Mutating a minibinder against a nuclear transport factor 2 family protein

The target, a nuclear transport factor 2 family protein from Pseudomonadota: MHPRCSPHGRRRESRERREPTMSDVQELLAQALKRIERLEDEAAIREVMTRYGLAVDSGDEDACAQIYAEDCLIDIDGVAFMEGREQSRGIVASPLHQEIMPNCAHIMGPFTVKIDGQSAVATGYATVYLREGDQVRIWRQSYGRWELVKREGRWQVLKRISRSTGRDDCQALLNKGV

The starting binder, 76 residues long: MRWRDLSPEARREFYAETFTQESFEYEVRQMLEHYEYRSGDGRVTEEDVRTMREMFADIPEEFRELFEEILEERRR

The predicted pose of the binder on its target:
Amino acid sequence: MHPRCSPHGRRRESRERREPTMSDVQELLAQALKRIERLEDEAAIREVMTRYGLAVDSGDEDACAQIYAEDCLIDIDGVAFMEGREQSRGIVASPLHQEIMPNCAHIMGPFTVKIDGQSAVATGYATVYLREGDQVRIWRQSYGRWELVKREGRWQVLKRISRSTGRDDCQALLNKGV
Amino acid sequence: MRWRDLSPEARREFYAETFTQESFEYEVRQMLEHYEYRSGDGRVTEEDVRTMREMFADIPEEFRELFEEILEERRR
């Protein structure tokens, strides 16, 4: 079979309803794929923080560590620092966390997300709820700035700054914004 | 490697690298407040104190004195 067909003359585009050329279609497809990629990245980034909450609530130190880049920095309230993925296991291992497990729930977000190439910043609140018998209360409410990097096809947290609400340094972080 | 597989020495190093006197005090006081709230009458029981001693068994020497001071303060 030979589709030879040569069509039929070129068509003159009207001002309002120009028929697309192959170049126009290729351009629209490229734009659509770029938008899809951005949406996929946003979804993946938001999932990172959600998975962090689930990892720590399950007591899964390996899952917690995999949230972070190998060279990460974690800064909790300006007084607790963890450097590197292996130290992030201490979030789960700490005596305080072990005391509130399995009664805690880390509710992460929602987050705003700004992507710049292979880097991103996500900001939002996190609230840890603690079950005590028949009652649930807030254990900690914090604002977080999560700086992420996409490495090896996976978004990973490179820097996390967490500040308990009500503190001056939390307000300062909030005012910095995204 | 999981936290529970770390030697006592490795756990002490972790605390020394990640906590200051201030942040360590904060963690201990948060835990005491948790117990006081849970008890319903604002007290920390002897069982709670034993639990805290077990959970903080592998802390660095520089935090041990602060830990004991905080516990003694709350025993009154």

All structures here are predicted, and every effect on binding is judged from a model's assessment of the interface, not measured.

The site combines a mostly helical stretch of the target, from Glu86 to Ile100, with strand residues including Val79, Met82, Arg137 and Trp139. The binder's first helix lies against target Gln87, Gly90 and Pro95. Its second runs from target Val79 past Leu96 to Glu99 and Trp139, and its third meets Pro95, Gln98 and Glu99. Each mutant is compared with its parent, the best design so far.

1. E22L replaces a glutamate in the binder's second helix that rests against target Val79. Predicted binding is essentially unchanged, and the parent stays. Leucine also lies against Val79, which suggests that the glutamate's carbon chain matters more here than its charge.

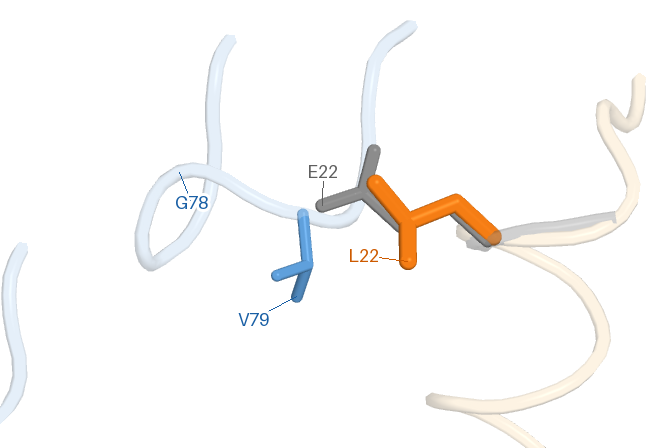
E22L beside target Gly78 and Val79, with the old side chain in gray, the new one in orange and target residues in blue. Dashes in these pictures mark polar contacts in a single prediction; the description keeps to bonds found in a majority of the models.

2. R4E reverses the charge of a binder loop residue that only grazes target Glu61. The mutation is computed to be neutral and is not kept. Glu4 makes no lasting contact with the target, so its charge is probably too far away to matter.

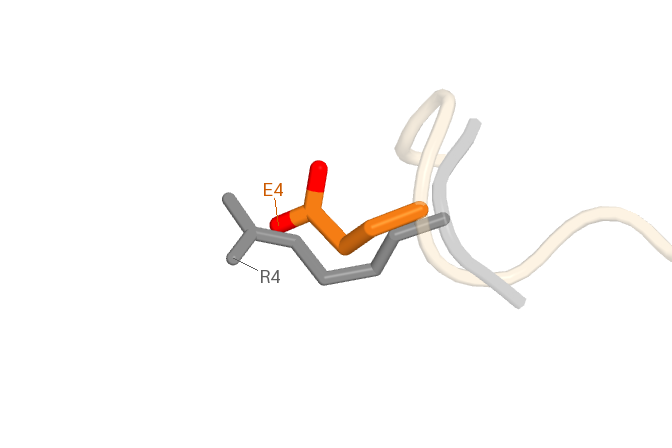
R4E, with no target residue near enough to be drawn.

3. F14G removes a first-helix ring that lies over target Gly90. The prediction hardly moves, and Phe14 stays. Glycine has no stable contact and the other contacts hold, so this ring appears dispensable despite its place in the interface.

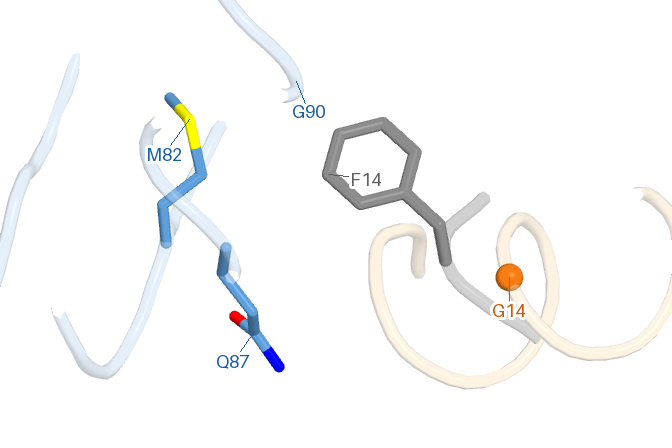
F14G with target Met82, Gln87 and Gly90.

4. T20F puts a ring in place of a loop threonine that brushes target Val79. Neither a gain nor a loss is predicted, so the parent stands. Phe20 meets target Phe81, and binder Ser23 adds a backbone hydrogen bond with Val79, while binder Met55 leaves Gln98. The contacts do not explain why the additions bring no benefit.

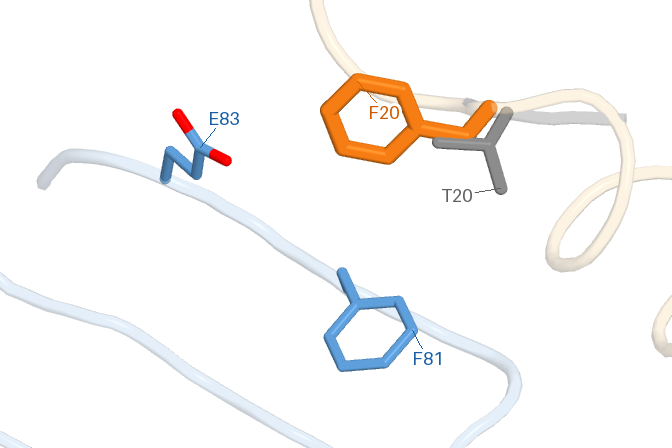
T20F with target Phe81 and Glu83.

5. R4M returns to the loop arginine at the fringe of target Glu61, now with a nonpolar replacement. Computed binding is about the same, and Arg4 remains. Like glutamate, methionine finds no steady partner, consistent with a position that contributes little.

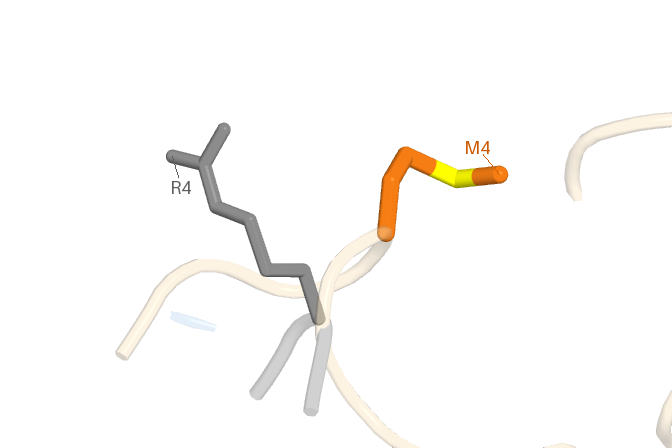
R4M, with no target residue within drawing range.

6. T18Y enlarges a first-helix threonine that is in marginal contact with target Phe81, Met82 and Gln87. The result is a large predicted gain, and this mutant becomes the parent. Tyr18 packs against Met82 and Gly90 and hydrogen bonds to the Gly90 backbone, while binder Tyr15 gains a hydrogen bond to the backbone of target Ala93. Glycine leaves a helix surface open, and tyrosine probably has the reach to cover it and bond to the exposed backbone.

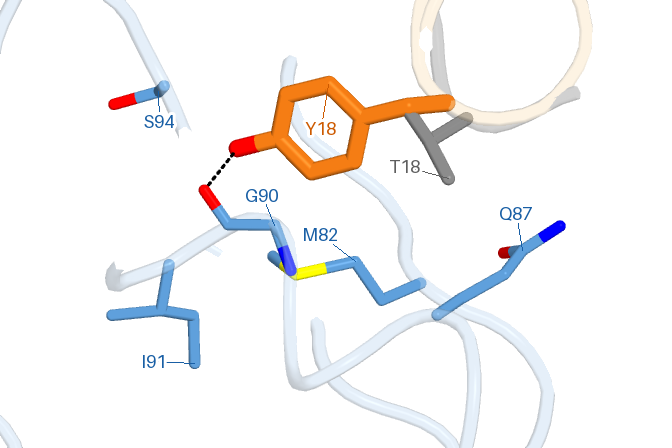
T18Y with target Met82, Gln87, Gly90, Ile91 and Ser94.

7. E27A shortens a second-helix glutamate that hydrogen bonds to target Ser94 and the Leu96 backbone, and also leans on Leu96. This is computed to be strongly unfavorable, so Glu27 stays. Alanine scarcely reaches Leu96, and the hydrogen bonds from binder Tyr15 and Tyr18 disappear too. The carboxylate likely anchors the pose by accepting hydrogen bonds that a methyl group cannot.

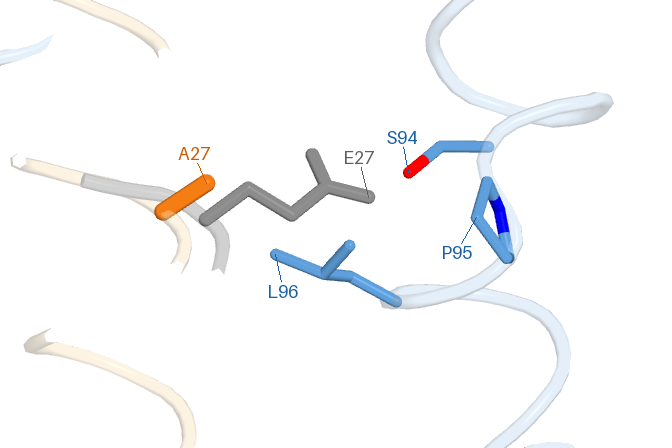
E27A with target Ser94, Pro95 and Leu96.

8. M55L changes a third-helix methionine that touches target Pro95, Gln98 and Glu99. A gain is predicted, and Leu55 joins Tyr18 in the parent. Of those partners, leucine keeps only Glu99 in this model, so the contacts do not account for the improvement. One possibility is that a less flexible side chain costs less to hold in place.

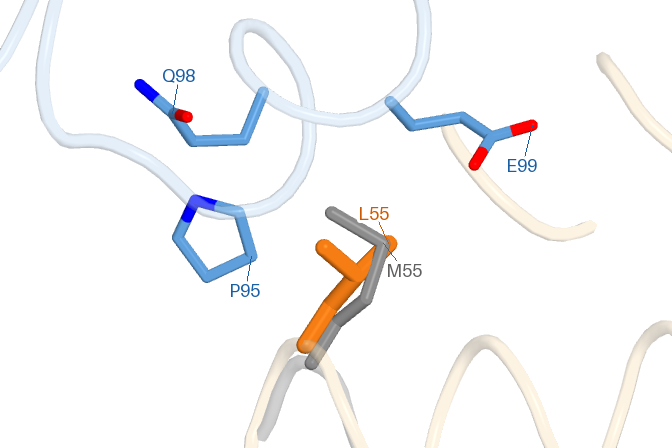
M55L with target Pro95, Gln98 and Glu99.

9. E22A trims the glutamate lying against target Val79 to a methyl group. The predicted loss is large, and the mutation is dropped. Ala22 has no stable contact; binder Tyr15 also loses its bond to Ala93, and Tyr18 comes off target Met82. Since leucine is tolerated in the starting design, position 22 seems to need enough length to reach Val79, with or without a charge.

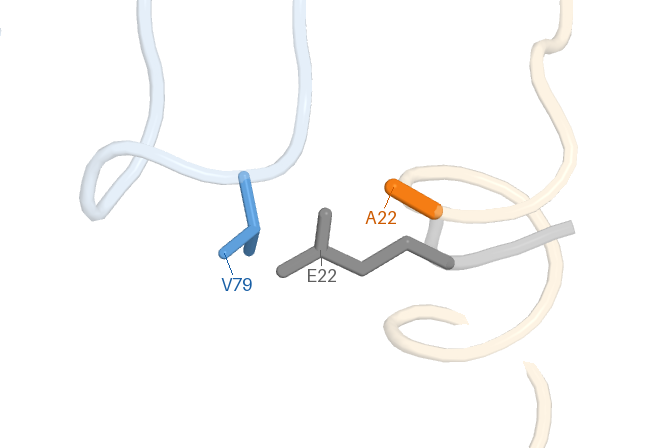
E22A with target Val79.

10. Q30M replaces a second-helix glutamine that, in this parent, only skims target Leu96 and Trp139. It is computed to be neutral and is not carried forward. Methionine does settle against both residues, but this extra nonpolar contact apparently adds little.

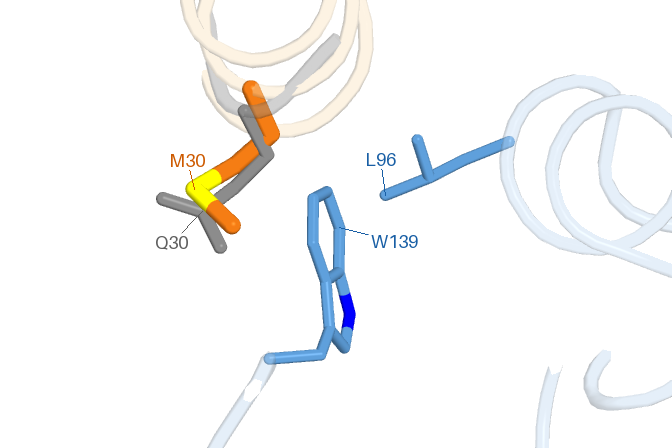
Q30M with target Leu96 and Trp139.

11. Y18G strips away the side chain that covers target Met82 and Gly90 and bonds to the Gly90 backbone. A large predicted loss follows, and Tyr18 is retained. Gly18 makes only glancing contact with target Phe81, and binder Trp3 loses its hold on Glu61 and Ala93. Glycine may also loosen the helix, but threonine too falls well short of tyrosine, which points to the missing ring and hydroxyl.

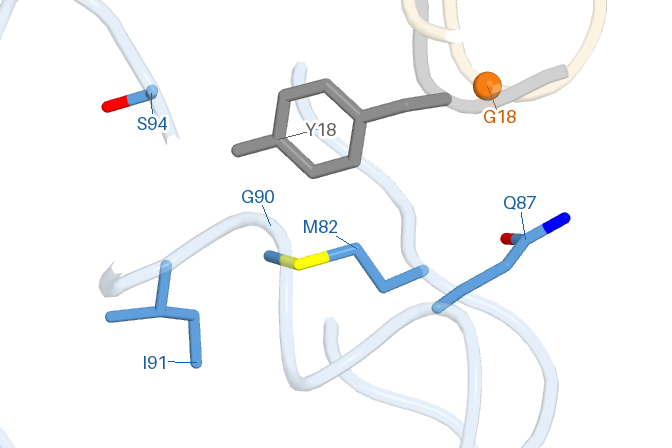
Y18G with target Met82, Gln87, Gly90, Ile91 and Ser94.

12. F56L exchanges a third-helix ring resting on target Pro95 for a smaller aliphatic group. Predicted binding holds level, and the parent is unchanged. Leucine still meets Pro95, suggesting that nonpolar contact is sufficient here without aromaticity.

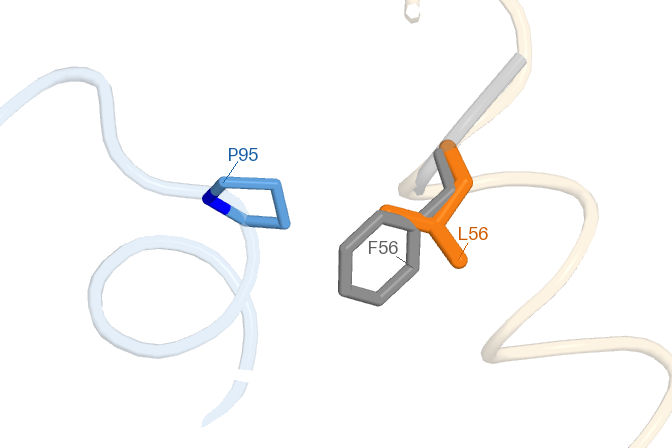
F56L with target Pro95.

13. E27K puts a positive charge where glutamate bonds to target Ser94 and the Leu96 backbone. The mutation is computed to be highly unfavorable and is discarded. The model cannot place this binder with confidence, so no new contacts can be described. Lysine's side chain, like alanine's, cannot accept hydrogen bonds, which plausibly explains both results.

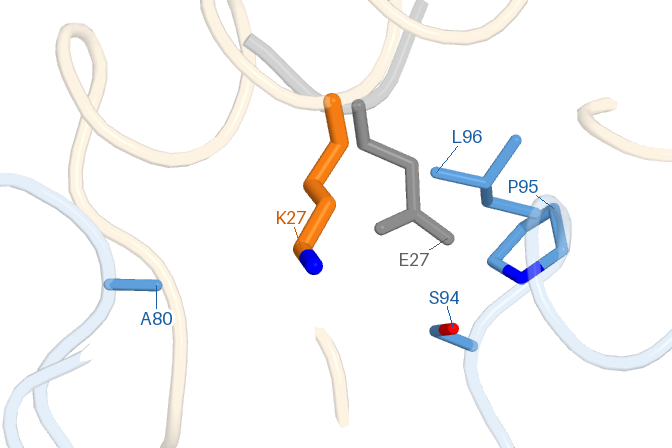
E27K with target Ala80, Ser94, Pro95 and Leu96.

14. Y15F removes the hydroxyl from a first-helix tyrosine that bonds to the backbone of target Ala93 and sits against Pro95. The prediction is a large loss, so Tyr15 stays. Phenylalanine keeps the Pro95 contact but lacks the hydrogen bond, and binder Trp3 shifts from Glu61 and Ala93 to Pro95. The hydroxyl probably helps to position this end of the binder.

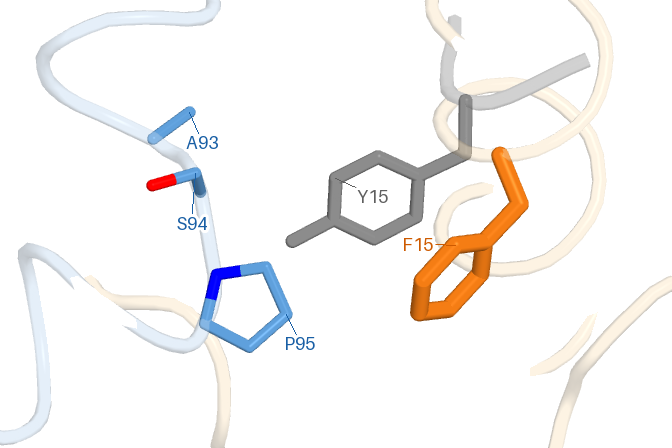
Y15F with target Ala93, Ser94 and Pro95.

15. Y26V shrinks a second-helix tyrosine that hydrogen bonds to target Asp77 and contacts Val79. This is computed to be favorable, and the mutant becomes the parent. Valine keeps the Val79 contact without the Asp77 bond, and binder Gln30 returns to target Leu96. The contacts offer no clear cause, though a compact side chain may let the helix seat more comfortably.

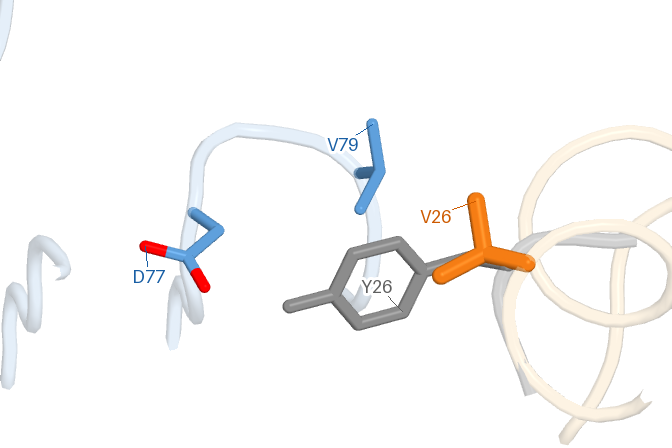
Y26V with target Asp77 and Val79.

16. Y35F takes the hydroxyl from a second-helix tyrosine that both touches and hydrogen bonds to target Glu99. No appreciable change is predicted, and Tyr35 is kept. The phenylalanine ring stays against Glu99, while binder His34 picks up a hydrogen bond to that residue, perhaps compensating for the one removed.

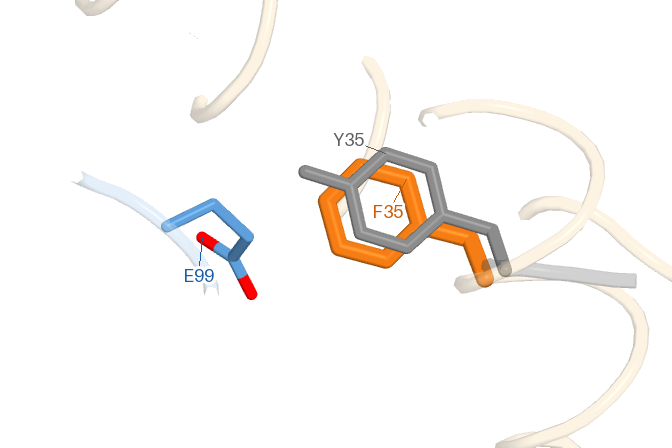
Y35F with target Glu99.

The best design carries T18Y, M55L and Y26V. Its interface is modelled with confidence, and its predicted gain over the start is large.

Its sequence: MRWRDLSPEARREFYAEYFTQESFEVEVRQMLEHYEYRSGDGRVTEEDVRTMRELFADIPEEFRELFEEILEERRR

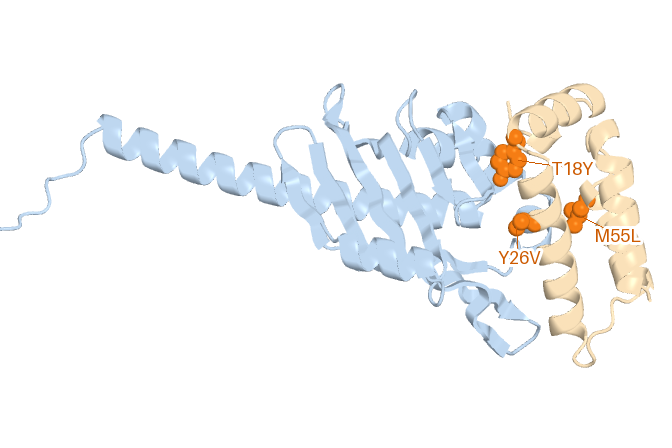
The final complex, with the target in pale blue, the binder in pale orange and the side chains changed by T18Y, Y26V and M55L as orange spheres.

The predictions favor a binder that hydrogen bonds to the target's backbone between Gly90 and Leu96. Three binder positions appear to carry this: tyrosine at 18, covering target Met82 and bonding to Gly90; tyrosine at 15, with its ring on Pro95 and its hydroxyl at Ala93; and glutamate at 27, bonding to Ser94 and the Leu96 backbone.

Around these, the predictions favor a side chain at binder position 22 long enough to reach target Val79, such as glutamate or leucine, along with valine over tyrosine at 26 and leucine over methionine at 55. Either phenylalanine or leucine serves at 56, and positions 4, 14, 20, 30 and 35 are indifferent to the replacements tried. The changes to avoid, by these predictions, are alanine or lysine at 27, alanine at 22, a small residue at 18, and removal of the hydroxyl at 15.